# Fitting a nanobody to a winged helix domain

The surface this nanobody covers takes in the face of one helix, the end of another with the loop that follows it, and a stretch near the C terminus. It belongs to a winged helix-turn-helix domain-containing protein from Paraburkholderia. Every structure and binding effect described here is predicted by computation, not measured.

Target sequence: MRATRTQLAGYDSMTGAKRCTQKQMILNLFYSPHMTLTRQEIADRTNLRLSSVCGRVRELIDGEALKVRGTQKCAATGVHNETLGLPAEVAA

Starting nanobody: QLQLVESGGGLVQAGGSLRLSCTASGFGQFMGWFRQGPGKEREFVASILVISDHAYYADSVKGRFTISRDNAKNTLYLQMNSLKSEDTAVYYCAAQDPDGNIRVRSPASYNYWGKGTRVTVSS

Backbone model:
């Protein structure tokens, strides 16, 4: 039997569920307010492809769950990479 | 389906304190408080990222309100100090289902809502 439009739509739903899970995996890395990680470090810790991490990190920054906190120089390339962390928010 | 029930609302004098509670059947990835004043749209008050207990606050409540939770009791709290008349609103507990777009401060990103508890701050 050939796949229907409903089956293809179901694939899109599964893809959306995967993205939410990847965002959860990434957010789970930030268990401390001082913690910062580059995208490559996130990829290494999650075993996600770097391209997936880049997309999820963009979504998390746009949603204000994560923030760019600074930069870190890569020893191998000399290139400065953004470091990501939780927004600095402290109740007084 | 998550079930959220707020309590602790009431009448309080300006400058006073009040603690809201939200009993939940379980937690989402983010748990938050929103409020709706007379003739206004629902607005963000505070949210907590459950895995880290990291808190996010609206600028208007920073330093006065504290969000917290008790995982053992499945309860979310909002401690409100130094209350002002502009804090008068119906306060809603909300939870974010992780399968959506994460916008911490947006009501549209929260899938589950309580019925609300009324807070009135008198001068």
């Amino acid at each position: 039997m050939r796949a229907t439009r409903t089956q293809l739509a179901g694939y899109d739903s599964m893809t959306g569920a995967k993205r939410c899970t990847q965002k959860q995996m990434i957010l789970n890395l930030f268990y401390s307010p001082h913690m910062t990680l580059t995208r490559q470090e996130i990829a290494d810790r999650t075993n996600l492809r770097l391209s997936s991490v880049c997309g999820r990190v963009r979504e998390l920054i746009d949603g204000e769950a994560l923030k760019v906190r600074g930069t870190q120089k890569c020893a191998a390339t000399g290139v400065h990479n953004e470091t990501l962390g939780l927004p600095a928010e402290v109740a007084a | 389906q998550l079930q959220l029930v707020e309590s602790g609302g009431g009448l309080v004098q300006a400058g006073g304190s009040l603690r809201l509670s939200c009993t939940a059947s379980g937690f989402g990835q983010f748990m938050g408080w929103f409020r709706q004043g007379p003739g206004k749209e629902r607005e963000f008050v505070a949210s907590i990222l459950v895995i880290s207990d990291h808190a996010y606050y609206a600028d208007s409540v920073k330093g006065r309100f504290t969000i917290s939770r008790d995982n053992a009791k499945n309860t979310l709290y909002l401690q409100m100090n130094s209350l002002k008349s502009e804090d008068t609103a119906v306060y809603y507990c909300a939870a974010q289902d992780p399968d959506g777009n994460i916008r911490v401060r947006s009501p549209a990103s929260y899938n589950y809502w309580g019925k609300g508890t009324r807070v009135t701050v008198s001068s």

Residues are numbered sequentially along each chain, not by an antibody scheme. Each design makes two changes to the working design, the best one so far.

## The target's helix face and neighboring loops

What does Q29M/V104Y do? In the binder's first binding loop, CDR1, Gln29 rests against target Gln24, while Val104 in CDR3 touches target Ala65 and shares a backbone hydrogen bond with Gly63. The predicted effect is strongly negative. No reliable pose emerges, perhaps because tyrosine is too large for valine's place, though methionine may contribute.

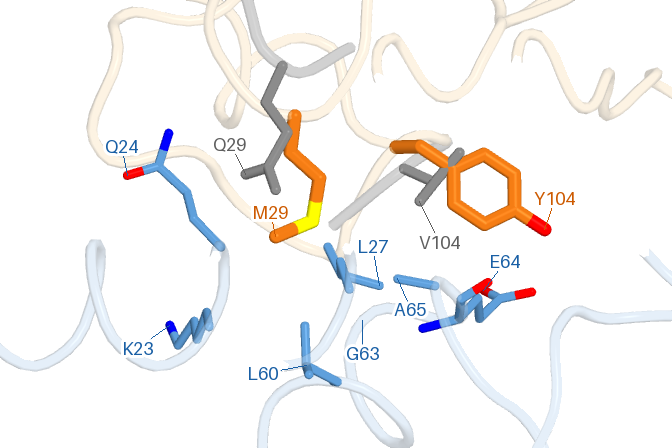
Q29M/V104Y laid onto the earlier pose, with old side chains gray, new ones orange and target residues, including Gln24, Gly63 and Ala65, blue. These views use one predicted model apiece and draw its polar contacts as dashes; the text goes by what most predictions agree on, which may be fewer bonds.

How about Y56F/V104R? Alongside the same valine, this replaces binder Tyr56, which lies against target Ala65 and Pro87 and hydrogen-bonds to the Ala65 backbone. Predicted affinity is far lower, and the binder's position becomes uncertain. Phenylalanine lacks the bonding hydroxyl and arginine is long and charged, so either could disturb the fit around Ala65.

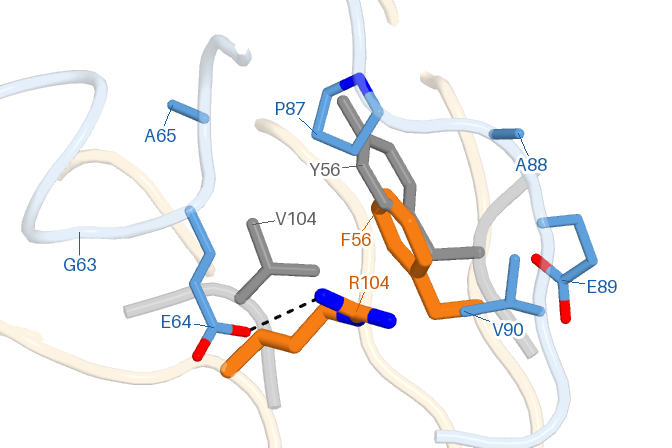
Y56F/V104R beside target Gly63, Ala65 and Pro87.

What follows from Q29F/Q96R? Binder Gln29 touches target Gln24, whereas Gln96, early in CDR3, has no lasting target contact. The pair is expected to hurt. Phe29 reaches both Gln24 and Leu27 on the target and Arg96 finds no steady partner, but the pose shifts, so the added contact may come at the expense of the overall fit.

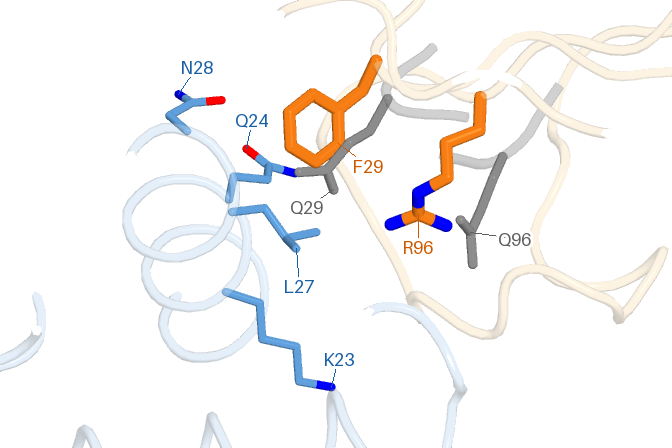
Q29F/Q96R with target Lys23, Gln24, Leu27 and Asn28.

Does A55R/D99Y matter, when neither Ala55 in the binder's CDR2 nor Asp99 in CDR3 steadily touches the target? It is predicted to weaken binding and leaves no dependable pose. The old contacts do not explain this.

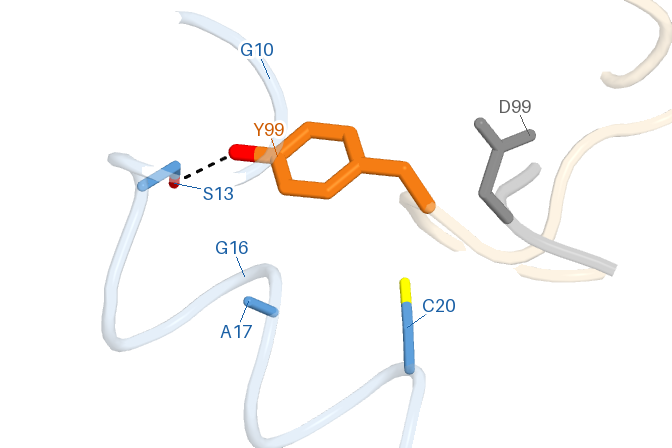
D99Y near target Gly16, Ala17 and Cys20.

And H54I/R105N? Binder His54 sits against target Leu86 and Pro87, hydrogen-bonding to the proline's backbone, and binder Arg105 forms a salt bridge with target Glu64. Predicted affinity drops sharply, with no clear placement. Isoleucine's side chain cannot hydrogen-bond and asparagine has no charge, so two polar anchors are probably lost together.

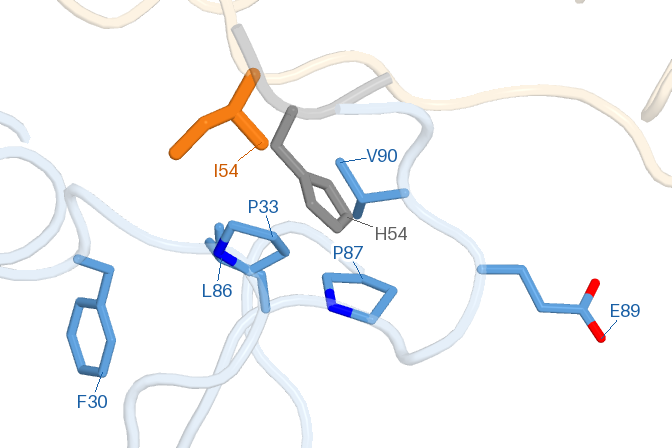
H54I beside target Leu86 and Pro87.

What happens with Q29P/I51F? The binder's Gln29 and Ile51 meet the target helix at Gln24 and Asn28, respectively. Predicted affinity is about the same, and the starting sequence remains the working design. In a shifted pose, Phe51 covers target Asn28 and Tyr31, Pro29 grazes Leu27, and binder Phe30 moves from Leu27 to Ala65. Binder Ser52 and Pro98 lose their contacts, so gains and losses may cancel.

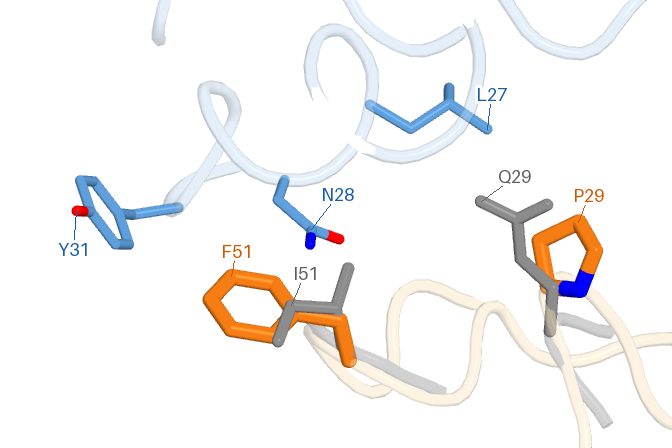
Q29P/I51F by target Leu27, Asn28 and Tyr31, with the old binder laid onto the new pose.

How does D99F/V104S fare? Binder Asp99 has no steady partner, while Val104 lies along target Gly63 and Ala65. The design is expected to hurt badly, and its pose is unresolved. Serine is small, so if position 104 is responsible, excess bulk cannot be the whole explanation.

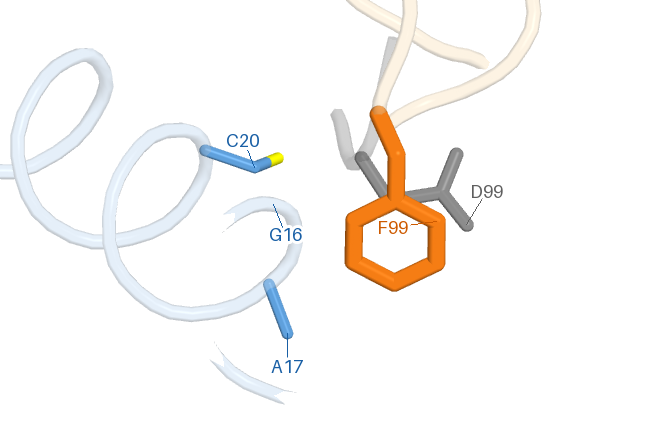
D99F near target Gly16, Ala17 and Cys20.

What about two aromatic replacements, H54F/V104Y? Binder His54 contacts target Leu86 and Pro87, and Val104 contacts Gly63 and Ala65. The predicted effect is strongly negative, with no trustworthy pose. Phenylalanine keeps a ring but cannot supply histidine's hydrogen bond, a possible cost that cannot be separated from the tyrosine's.

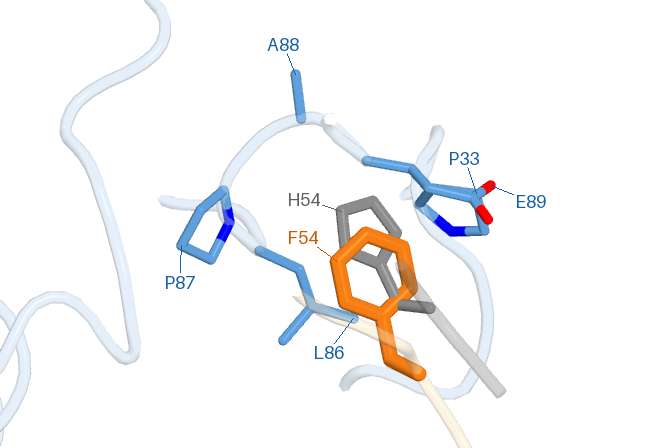
H54F beside target Pro33, Leu86 and Pro87.

## CDR3 and its neighbors along the target helix

Where does P98G/N101D lead? Binder Pro98 leans on target Gln24, and Asn101 only brushes target Lys23. The pair is predicted to strengthen binding and becomes the working design. Asp101 forms a salt bridge with Lys23, while Gly98 just grazes target Thr21 and Gln24. Binder Asp97 gains a backbone hydrogen bond to Gln24 and Ile102 reaches target Leu27, though Gln29 loosens its contact with Gln24. Charge pairing, a more flexible loop or both could explain the gain.

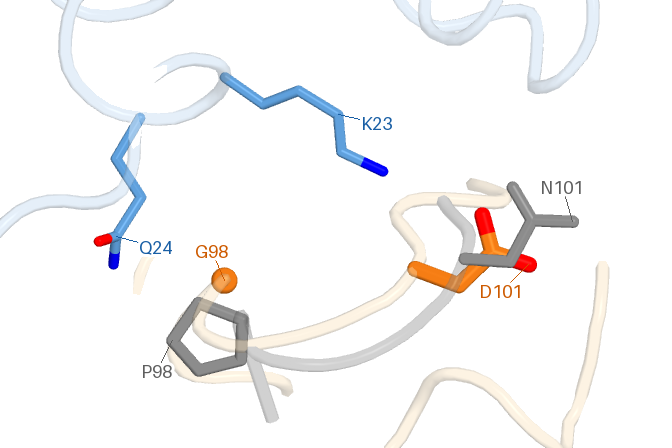
P98G/N101D with target Lys23 and Gln24.

What does I51R/R103K do on this new background? Binder Ile51 now touches target Asn28 and Tyr31, and Arg103 lies against target Gly63. Predicted affinity is lower. The pose shifts, with Lys103 still on Gly63 and Arg51 touching Asn28 and hydrogen-bonding to its backbone. That bond may not repay the lost nonpolar contact with Tyr31.

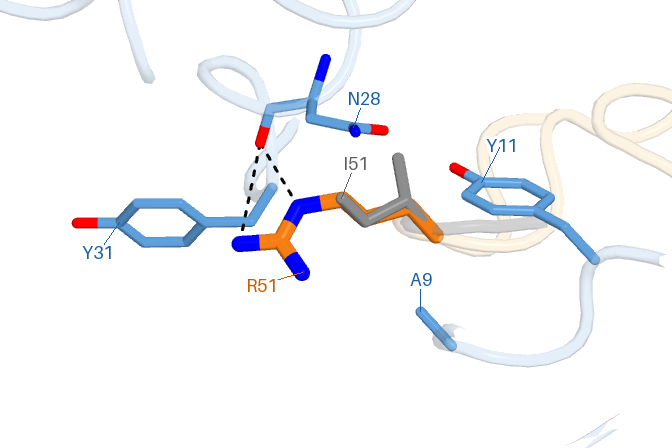
I51R by target Asn28 and Tyr31, with the old binder laid onto the new pose.

How does the interface take F30L/R103F? The binder's Phe30 rests on target Leu27, and its Arg103 on Gly63. These changes are predicted to weaken binding greatly, leaving no convincing pose. Leucine may cover Leu27 less well than a ring does, and phenylalanine may suit the acidic surroundings of Gly63 less well than arginine.

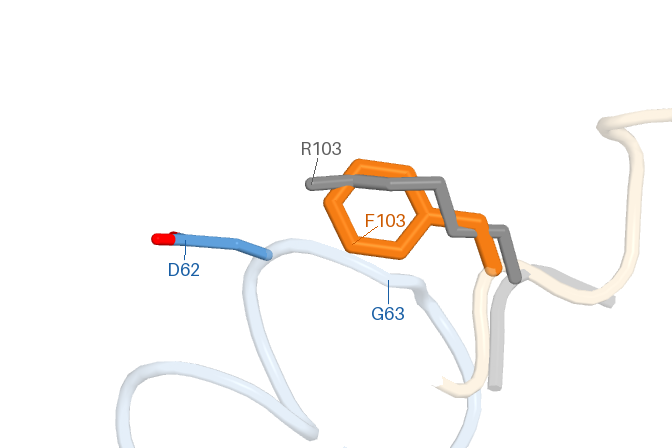
R103F beside target Asp62 and Gly63.

What comes of G98P/D101T? Binder Gly98 lightly touches target Thr21 and Gln24, and Asp101 pairs with target Lys23. The predicted effect is strongly negative. Pro98 regains its contact with Gln24 and binder Ile102 meets Lys23, but Thr101 hardly reaches that lysine and Asp97 loses its backbone hydrogen bond. This supports the value of glycine and aspartate together without showing which matters more.

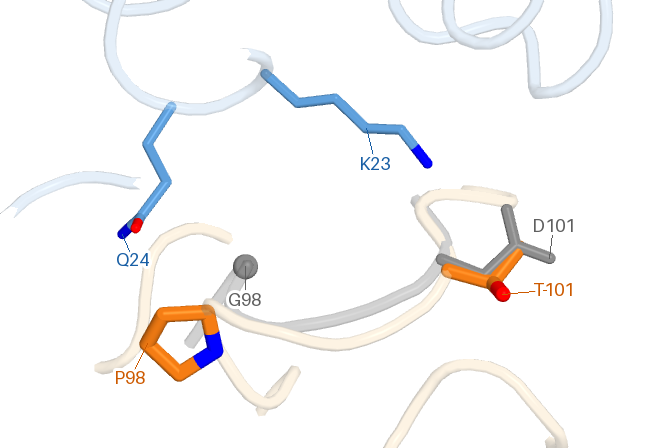
G98P/D101T with target Lys23 and Gln24.

## Around target Gln24, Leu27 and Leu86

What if two nonpolar side chains turn polar, as in F30S/I51E? Binder Phe30 covers target Leu27, and Ile51 touches Asn28 and Tyr31. The design is expected to hurt. Ser30 has no steady contact, Glu51 moves to target Gln24, and the pose shifts. Binder His54 trades its hydrogen bond to target Pro87 for one to the backbone of the target's own Phe30, while binder Leu49 and Ser52 lose contacts. The nonpolar pair probably helps keep the loops aligned.

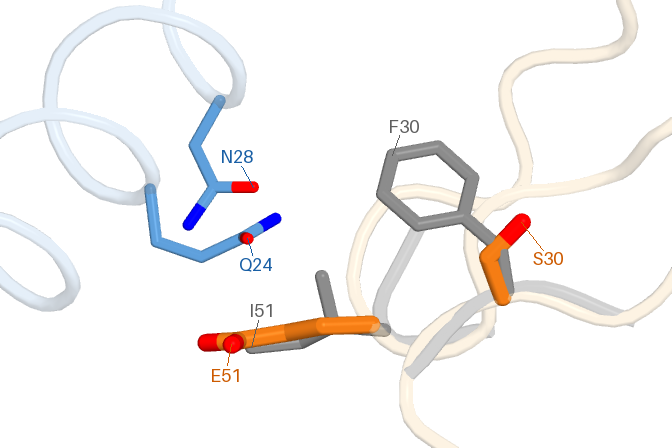
F30S/I51E by target Gln24 and Asn28, with the old binder laid onto the new pose.

What is the effect of L49F/R105W? Binder Leu49 touches target Leu86, and Arg105 pairs with target Glu64. Predicted affinity is much lower, and no pose is credible. Tryptophan cannot preserve the salt bridge, and either ring might crowd the interface.

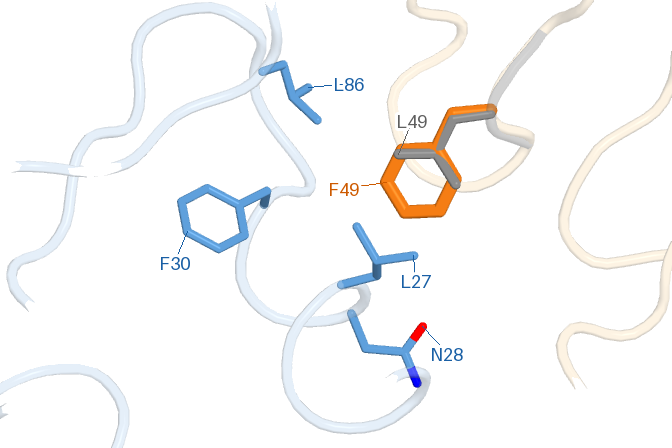
L49F laid onto the earlier pose, near target Leu27, Phe30 and Leu86.

How does Q29V/Q96L compare? Binder Gln29 now only skims target Gln24, Leu27 and Asn28, and Gln96 has no steady partner. The predicted effect is positive, so both changes join the working design. Val29 settles against Gln24, while Leu96 still makes no lasting contact. Binder Leu49 gains target Leu27, Ile102 trades Leu27 for Lys23, and Arg103 hydrogen-bonds to the backbone of target Asp62, although Asp97 loses its bond to Gln24. Either change may act partly by reseating the loops.

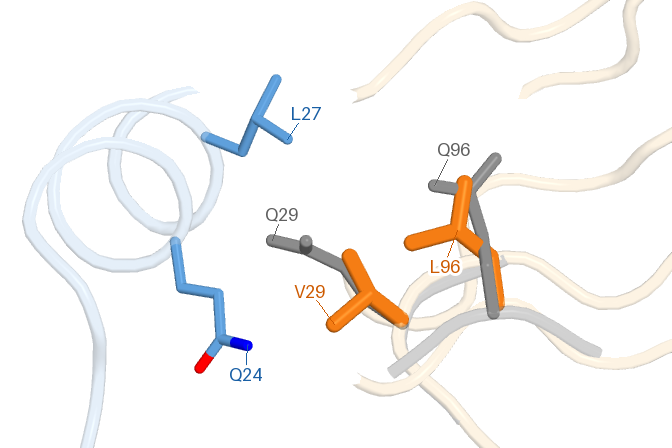
Q29V/Q96L by target Gln24 and Leu27, with the old binder laid onto the new pose.

## Along CDR3 and across to CDR2

What does D99Y/V104Y do here? Binder Asp99 grazes target Thr21, and Val104 still holds Gly63 and Ala65. The pair is expected to hurt severely, and the binder cannot be placed reliably. Both changes have appeared in unfavorable pairs before, and either could be responsible.

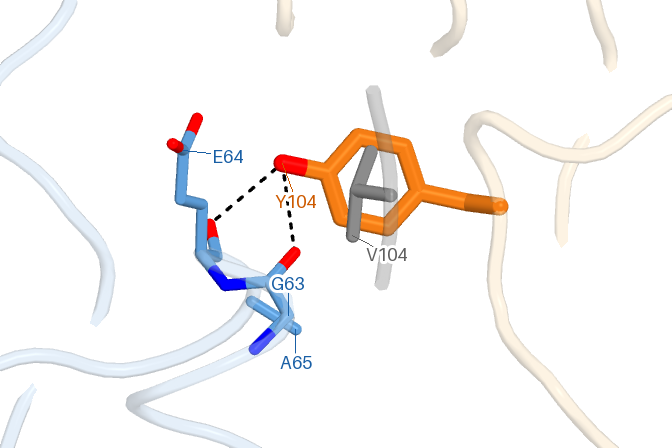
V104Y beside target Gly63, Glu64 and Ala65.

And D97Y/V104Q? Binder Asp97 forms a salt bridge with target Lys18, while Val104 meets Gly63 and Ala65. Predicted affinity is far lower, again without a settled pose. Losing the charge pair is one plausible cost. Another is losing valine, whose compact, branched shape may both fit Ala65 and favor the extended backbone that bonds to Gly63.

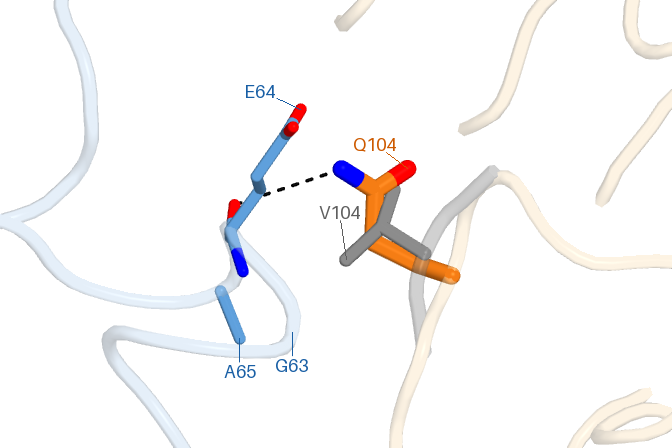
V104Q beside target Gly63, Glu64 and Ala65.

What about L49M/D99N? Binder Leu49 spans target Leu27 and Leu86, and Asp99 brushes Thr21. The predicted effect is roughly neutral, so the working design stays. Met49 keeps both contacts, Asn99 skims target Thr21 and Gln24, and binder Gly98 gains a backbone hydrogen bond to Gln24. Similar size probably makes these replacements easy to accommodate.

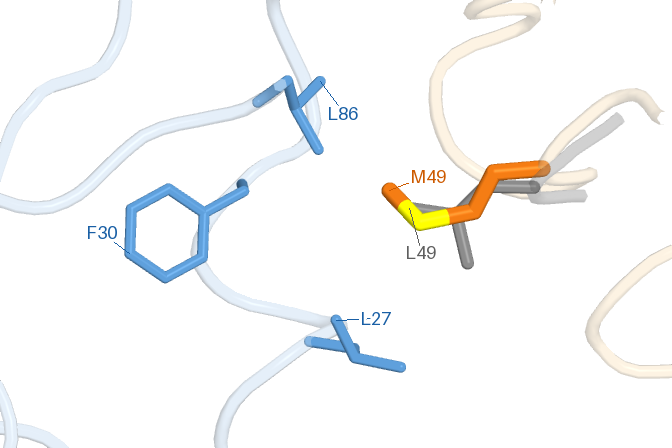
L49M among target Leu27, Phe30 and Leu86.

## The whole interface

The best design carries Q29V/Q96L/P98G/N101D. Its predicted affinity is far higher than the starting nanobody's, and its interface is modelled with confidence.

Final sequence: QLQLVESGGGLVQAGGSLRLSCTASGFGVFMGWFRQGPGKEREFVASILVISDHAYYADSVKGRFTISRDNAKNTLYLQMNSLKSEDTAVYYCAALDGDGDIRVRSPASYNYWGKGTRVTVSS

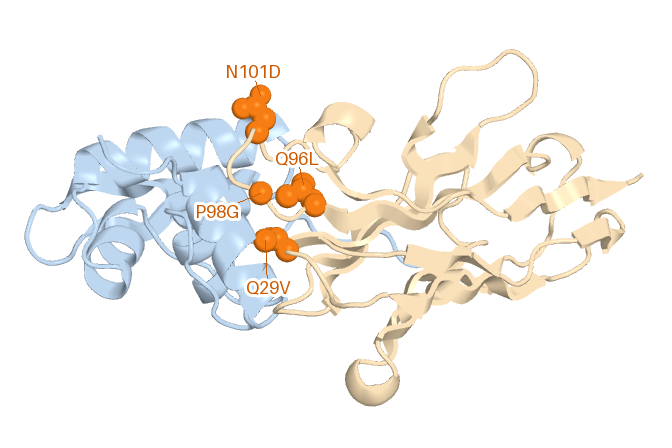
The final complex, with the target pale blue, the binder pale orange and side chains that differ from the start as orange spheres.

Along the target helix, the predictions favor nonpolar binder side chains: Val29 on Gln24, Phe30 on Leu27, Ile51 on Asn28, Ile102 between Lys23 and Leu60, and leucine or methionine at 49 spanning Leu27 and Leu86. In CDR3 they favor Leu96, tested only with Val29, and Gly98 together with Asp101. The salt bridge first made by Asp101 is not among the final steady contacts, where binder Gly100 offers target Lys23 a backbone hydrogen bond.

Around that patch, they favor specific polar partners. Binder His54 and Tyr56 supply rings that also hydrogen-bond to the target backbone at Pro87 and Ala65. Binder Asp97 and Arg105 complement target Lys18 and Glu64, Arg103 bonds to the Asp62 backbone, and compact Val104 sits on Ala65 while pairing backbones with Gly63.

The predictions argue against making binder positions 30 and 51 polar, removing the charge at 97 or 105, putting an aromatic ring at 99, or stripping the hydrogen-bonding groups from 54 and 56. All changes come in pairs, so these single-position lessons are inferences. The most repeated one is to keep Val104: every design that replaces it, whether with tyrosine, arginine, serine or glutamine, is predicted to bind far more weakly.